Side-chain preferences of a minibinder against a Nostocales chromosome segregation ATPase

The target was a chromosome segregation ATPase from Nostocales, or possibly a single domain of it. Its binding site combined an extended, proline-rich segment near the N-terminus with an exposed strand and neighbouring helices. The binder was an 84-residue, mostly helical miniprotein.

Target sequence: MPDTSTLEPLQNMPPLQQDEPSFPLPTTGNWYLLNVRSKKRESFLKYLNLAIAQHNLQEVILEVQIPQDKVYEDIVLVNLSNFNIANSELKKVEHFQSIQRKPLSLQQVSRMIRTE

Starting binder sequence: SPASPEYIRALAEFLASIVMKAMAEAAGRIVHMSERALKEKIELLLRRLARELIERGLLSEEDEERLVEVGKEEVEERRRRAAQ

The two are predicted to dock like this:
Amino acid sequence: MPDTSTLEPLQNMPPLQQDEPSFPLPTTGNWYLLNVRSKKRESFLKYLNLAIAQHNLQEVILEVQIPQDKVYEDIVLVNLSNFNIANSELKKVEHFQSIQRKPLSLQQVSRMIRTE
Amino acid sequence: SPASPEYIRALAEFLASIVMKAMAEAAGRIVHMSERALKEKIELLLRRLARELIERGLLSEEDEERLVEVGKEEVEERRRRAAQ
Repeated sequence: MPDTSTLEPLQNMPPLQQDEPSFPLPTTGNWYLLNVRSKKRESFLKYLNLAIAQHNLQEVILEVQIPQDKVYEDIVLVNLSNFNIANSELKKVEHFQSIQRKPLSLQQVSRMIRTE
Repeated sequence: SPASPEYIRALAEFLASIVMKAMAEAAGRIVHMSERALKEKIELLLRRLARELIERGLLSEEDEERLVEVGKEEVEERRRRAAQ
């Protein structure tokens, strides 16, 4: 008889997070709202990724996401371990406009990217 | 008593499938993610899922860390395969 007893609990388990499971937001850094020039977000993100690689910013700029709602079409969400270092580098990226110094709460970020 | 290695491996493979699906769903909005952030997110999700198994009586508290560590190994292996 195959060893189905090892898998029996899994077969009878109600689904864990039956809807799309959500990949969590990290708590290591703080989240900030970054504004880009109108209609230049995709270009900005290309240059941002290049800057991260060229200047080894992986430990300063921990994560970059875009909001799902089209009302935020010129907004980028960034998780930063050090705002002052990140800000000095972000200002150099083509199409950068501004970054808010006050971090967003995790609830605000979740609402913008629809993550729980 | 501690769960058998075979049971832990089976749970880890099941949880890794859930983690991989969550990563795939999030990929459409993540433009950049450091290895540090990725590792934190994988561990957070594995631990959340392990705690749900504990609440359902399918895992004891003494096995939580072992499941999370084996799950991290399984996710890393699946990520490696997907990258080839």

In the starting complex, binder V31, H32 and S34 paired with the backbone of the target strand at V64 and L62, while the binder's first two helices gathered around target F23 and P24. All structures and changes in binding described here were computed rather than measured. Each variant was built on, and compared with, the best design so far, and mutations were carried forward only where stated.

According to the model, A26L with I30Y probably lowered affinity. Leucine in the first helix still touched target F23, and tyrosine in the following loop reached target E63 as well as Q65. However, nearby binder R29 lost its hold on target Q65, I66 and I113, suggesting that one or both larger side chains displaced it.

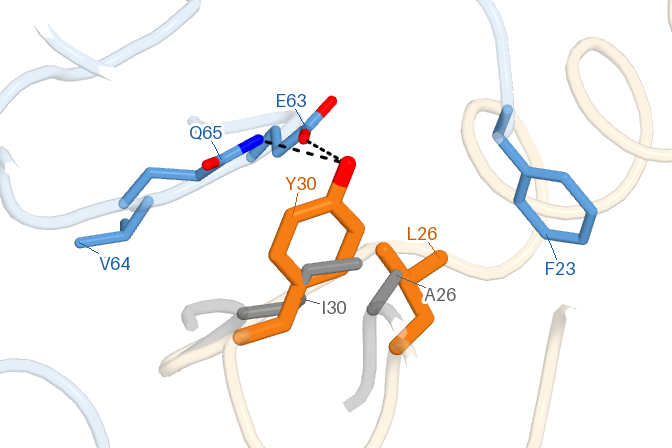
I30Y and A26L beside target F23, E63, V64 and Q65, with old side chains in gray, new ones in orange and target residues in blue. Each close-up shows one of several predicted models, with close polar atoms joined by dashes; only those that persist from model to model count as bonds in the text.

L11M was predicted to benefit binding, and it was carried forward. Leucine at this first-helix position had touched target L10, whereas methionine reached both L10 and M13. Its longer, flexible side chain may have fitted this hydrophobic patch better, although binder A3 and S4 also gained contact with target T4.

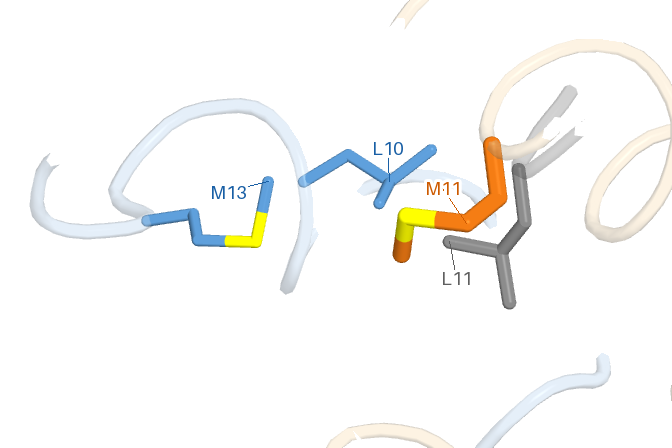
L11M beside target L10 and M13.

The A22M variant's computed affinity seemed lower than that of the best design so far. Alanine in the first helix had rested against target F23, but methionine only grazed it, and the binder's N-terminus let go of target T4. The space beside the aromatic ring apparently suited a small residue.

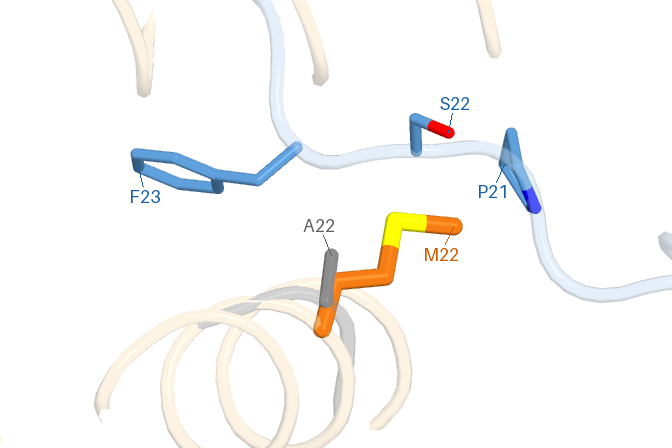
A22M beside target P21, S22 and F23.

In the model, A3H with S60I probably left affinity about the same. Histidine gave up alanine's contact with target T4, while binder loop position 60 had no lasting contact with the target in either form. Binder S4 and Y7 also lost contacts, suggesting that this end of the interface contributed little.

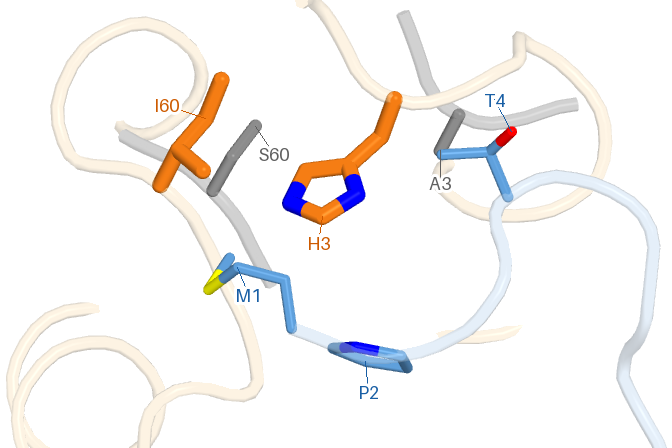
A3H and S60I, shown with target M1, P2 and T4.

S34F with R56K was predicted to be very harmful to binding. Just beyond the binder's strand, phenylalanine kept the backbone pairing with target L62 but lacked the hydroxyl for serine's additional hydrogen bond. In the second helix, lysine lost arginine's bonds to the backbone of target P14 and P15. Either loss could have contributed.

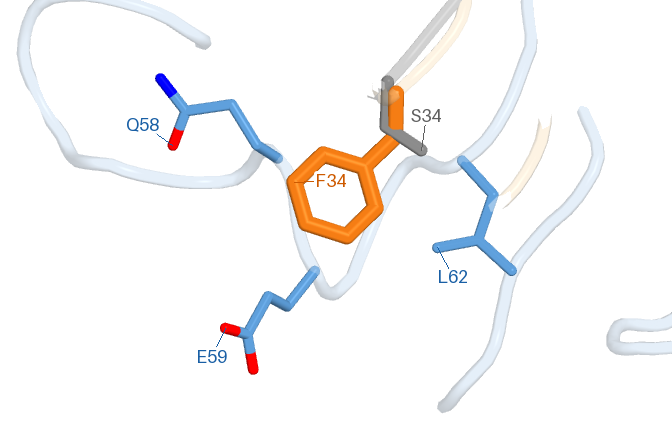
S34F beside target Q58, E59 and L62.

The modelled affinity of the A10M variant appeared to match that of the best design so far. Methionine in the first helix settled against target L7 and L10, which alanine had scarcely reached, while binder S4 lost its bonds to target T4. The added hydrophobic contact brought no evident net gain.

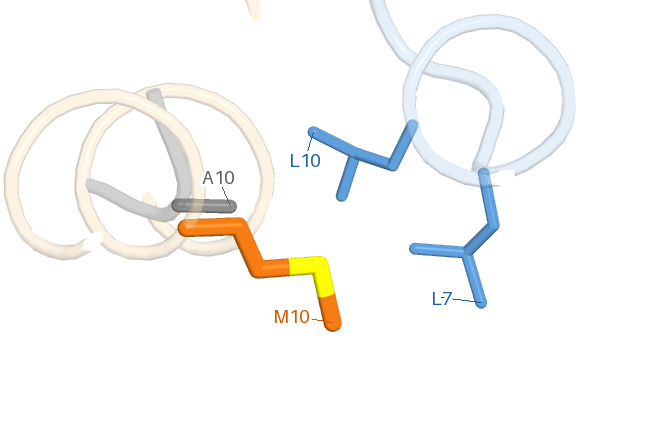
A10M beside target L7 and L10.

The model indicated that A22Y with R29Y probably lowered affinity sharply. The variant could not be placed reliably on the target, so its contacts offered no explanation. Tyrosine at binder position 22 might have crowded target F23, and replacing arginine might have broken the hydrogen bond to target Q65.

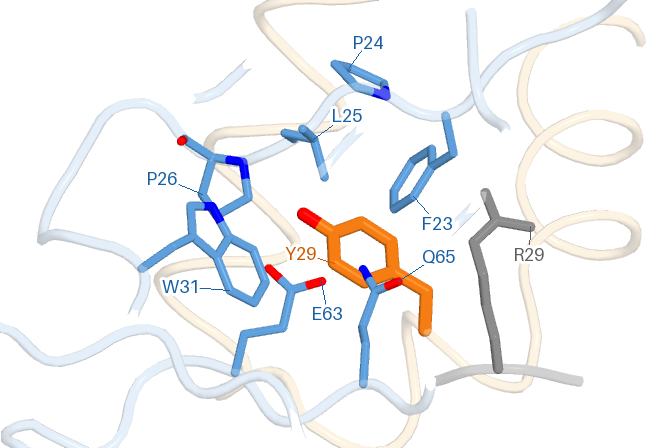
R29Y, with the variant superimposed on the earlier design's pose, shown with target F23, P24, L25, P26, W31, E63 and Q65.

For predicted binding, M23A with E62N was harmful. Alanine in the first helix still touched target F23, and binder position 62, in the third helix, made no stable target contact before or after. A smaller hydrophobic surface against the ring was a plausible cause, but the mutations were not separated.

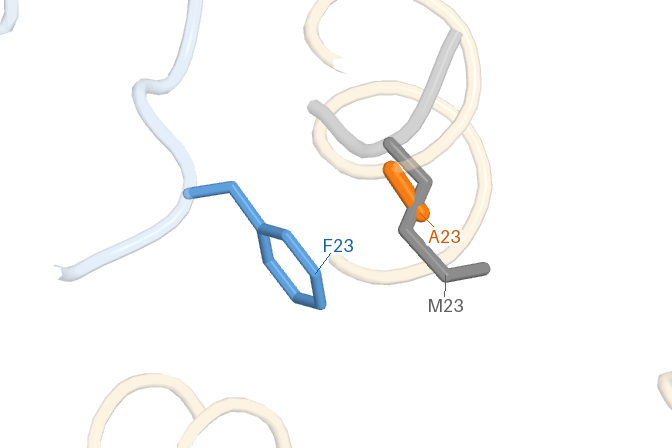
M23A beside target F23.

The variant combining K41R and L45A seemed to have lower computed affinity than the best design so far. Both mutations lay in the second helix. Arginine kept the salt bridge to target E63 and reached further along the proline-rich loop, while alanine, like leucine, touched target P24. These contacts did not explain the decline.

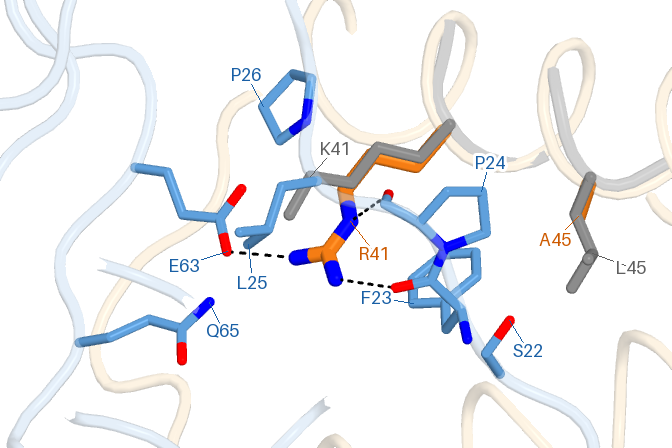
K41R and L45A beside target S22 to P26, E63 and Q65.

By the model's estimate, F14E probably made little difference to affinity. Phenylalanine in the first helix had lain against target M13 and L16, whereas glutamate merely brushed target L10. That a charged residue could replace the ring implied that this packing was dispensable.

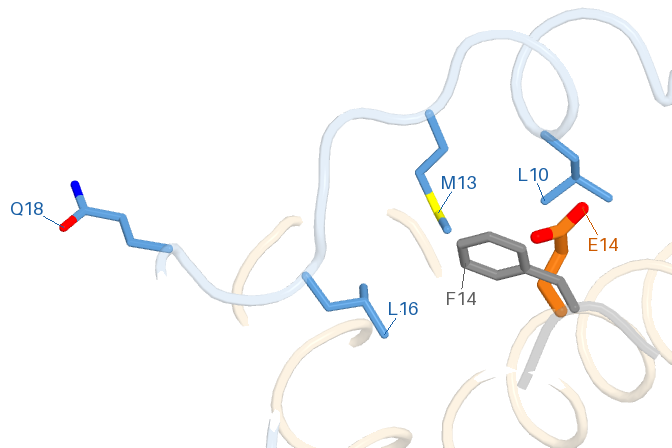
F14E beside target L10, M13, L16 and Q18.

F14E together with M33I was beneficial in the prediction, and both were carried forward. Glutamate made no lasting target contact, and isoleucine in the binder's strand kept methionine's contact with target E63 but not with F23. Because F14E alone had been neutral, the gain pointed to M33I. Beta-branched residues favor extended backbones, so isoleucine may have steadied the strand.

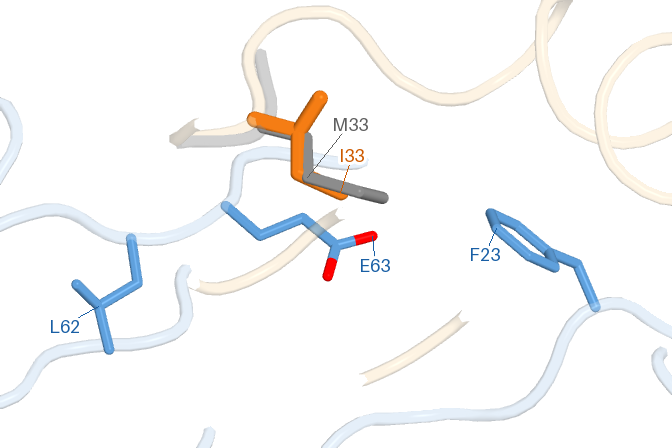
M33I beside target F23, L62 and E63.

With L45A alone, modelled affinity appeared higher than that of the best design so far, and the mutation was retained. Alanine still touched target P24, while binder A22 and E25 now engaged target S22 and binder R48 formed a salt bridge with target E20. Removing bulk may have let the target loop settle closer to the helices.

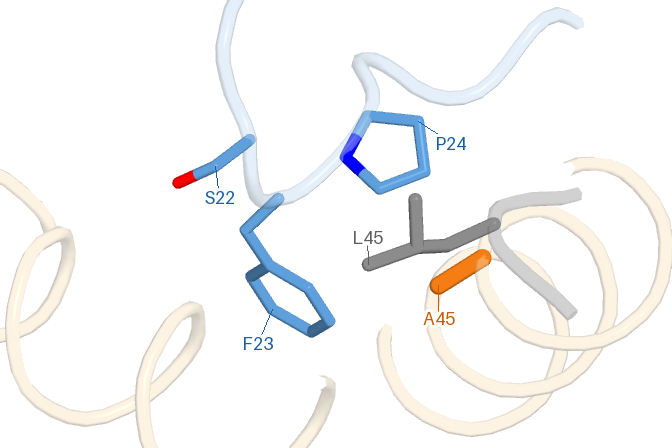
L45A beside target S22, F23 and P24.

According to the model, K41R alone probably reduced affinity greatly. Arginine preserved lysine's bonds to target E63 and the P24 backbone and added a bond to the F23 backbone, but the links from binder E25 to target S22 and from binder R29 to target Q65 disappeared. The broad guanidinium group may have distorted a site better fitted to lysine. This also made K41R the likelier cause of the earlier decline when it was paired with L45A.

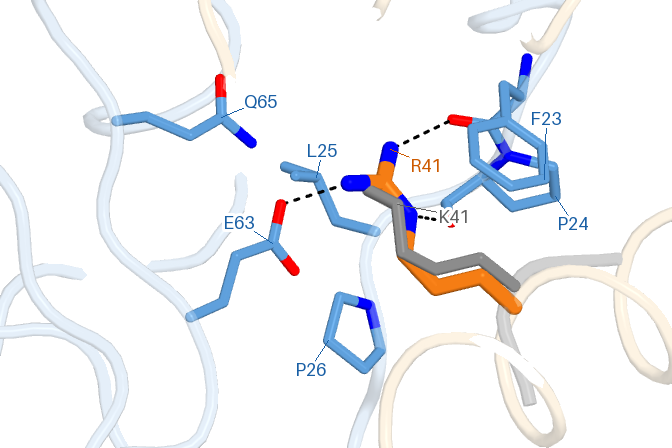
K41R beside target F23 to P26, E63 and Q65.

R29I was highly detrimental to predicted binding. At the end of the first helix, isoleucine retained the backbone bond to target I66 and the packing against target Q65, Q68 and I113. It could not reproduce arginine's hydrogen bond to Q65, and binder E25 and R48 lost their bonds to target S22. Packing alone therefore seemed insufficient here.

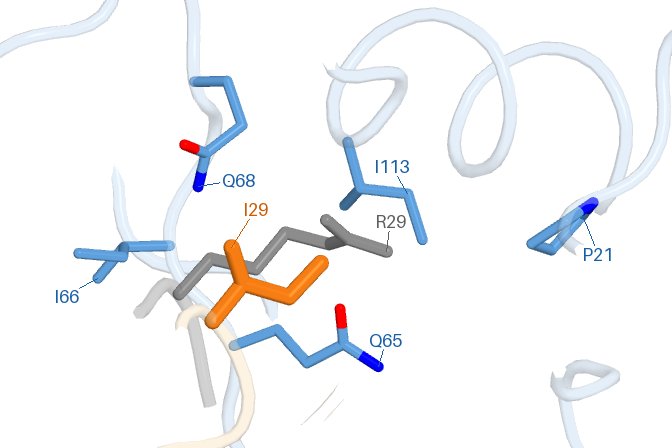
R29I beside target P21, Q65, I66, Q68 and I113.

The E40Q variant's expected affinity seemed similar to that of the best design so far. Glutamate in the second helix had bonded to the side chains and backbone of target T27 and T28, whereas glutamine bonded only to T27. New packing by binder H32, K41 and L44 may have offset this loss and a looser fit at target L62.

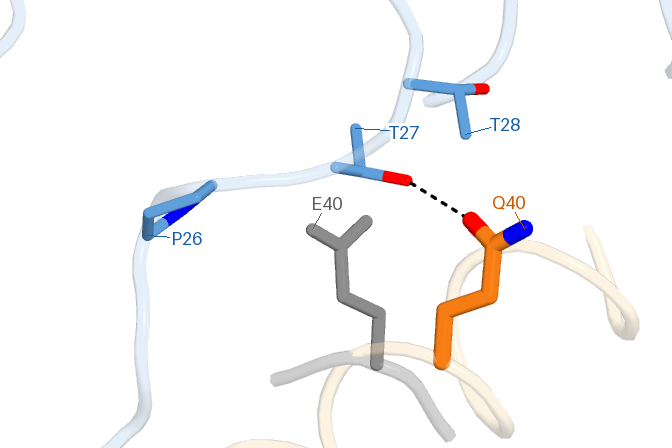
E40Q beside target P26, T27 and T28.

In the model, H32F with K41R probably lowered affinity. Phenylalanine in the strand kept the pairing with target V64 but lost histidine's hydrogen bond to the target I61 backbone. Arginine was again accompanied by lost bonds to target S22 and Q65. The decline was smaller than with K41R alone, so H32F may have compensated in part, although it was never tried by itself.

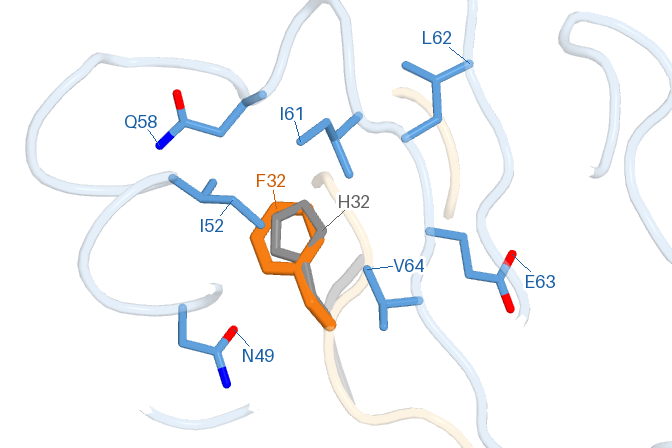
H32F beside target N49, I52, Q58 and I61 to V64.

The best design overall carried L11M, F14E, M33I and L45A. It was predicted to bind far better than the starting design, and its interface was modelled with confidence.

Final binder sequence: SPASPEYIRAMAEELASIVMKAMAEAAGRIVHISERALKEKIELALRRLARELIERGLLSEEDEERLVEVGKEEVEERRRRAAQ

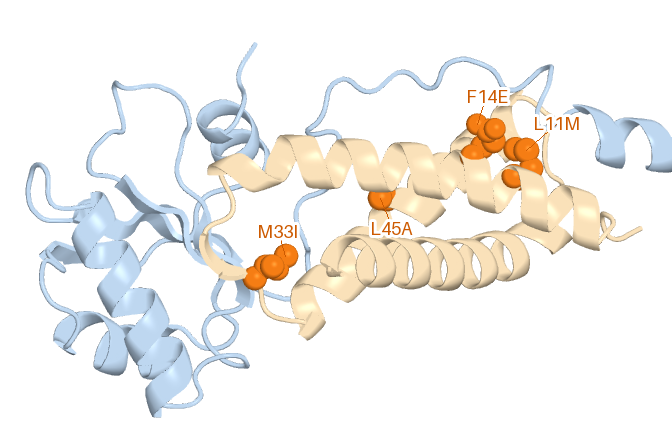
The whole final complex, with the target in pale blue, the binder in pale orange and side chains that differ from the start as orange spheres.

Taken together, the predictions favored a binder that paired its residues 31 to 34 with the target strand and surrounded target F23 with the nonpolar side chains of A22, M23, A26, I30, L38 and I42. They preferred arginine at binder position 29 for bonding to target Q65, lysine at 41 for linking target E63 to the P24 backbone, beta-branched isoleucine at 33, and small alanine at 22 and 45. Methionine at 11 helped when introduced, although it made no persistent contact in the final complex, and positions 3, 10, 14, 40 and 60 tolerated the mutations tried. The clearest changes to avoid were added bulk at binder position 22, a nonpolar residue at 29 and arginine at 41. Enlarging positions 26, 30 or 34 and shortening 23 or 56 were also disfavored, but only on the evidence of paired mutations.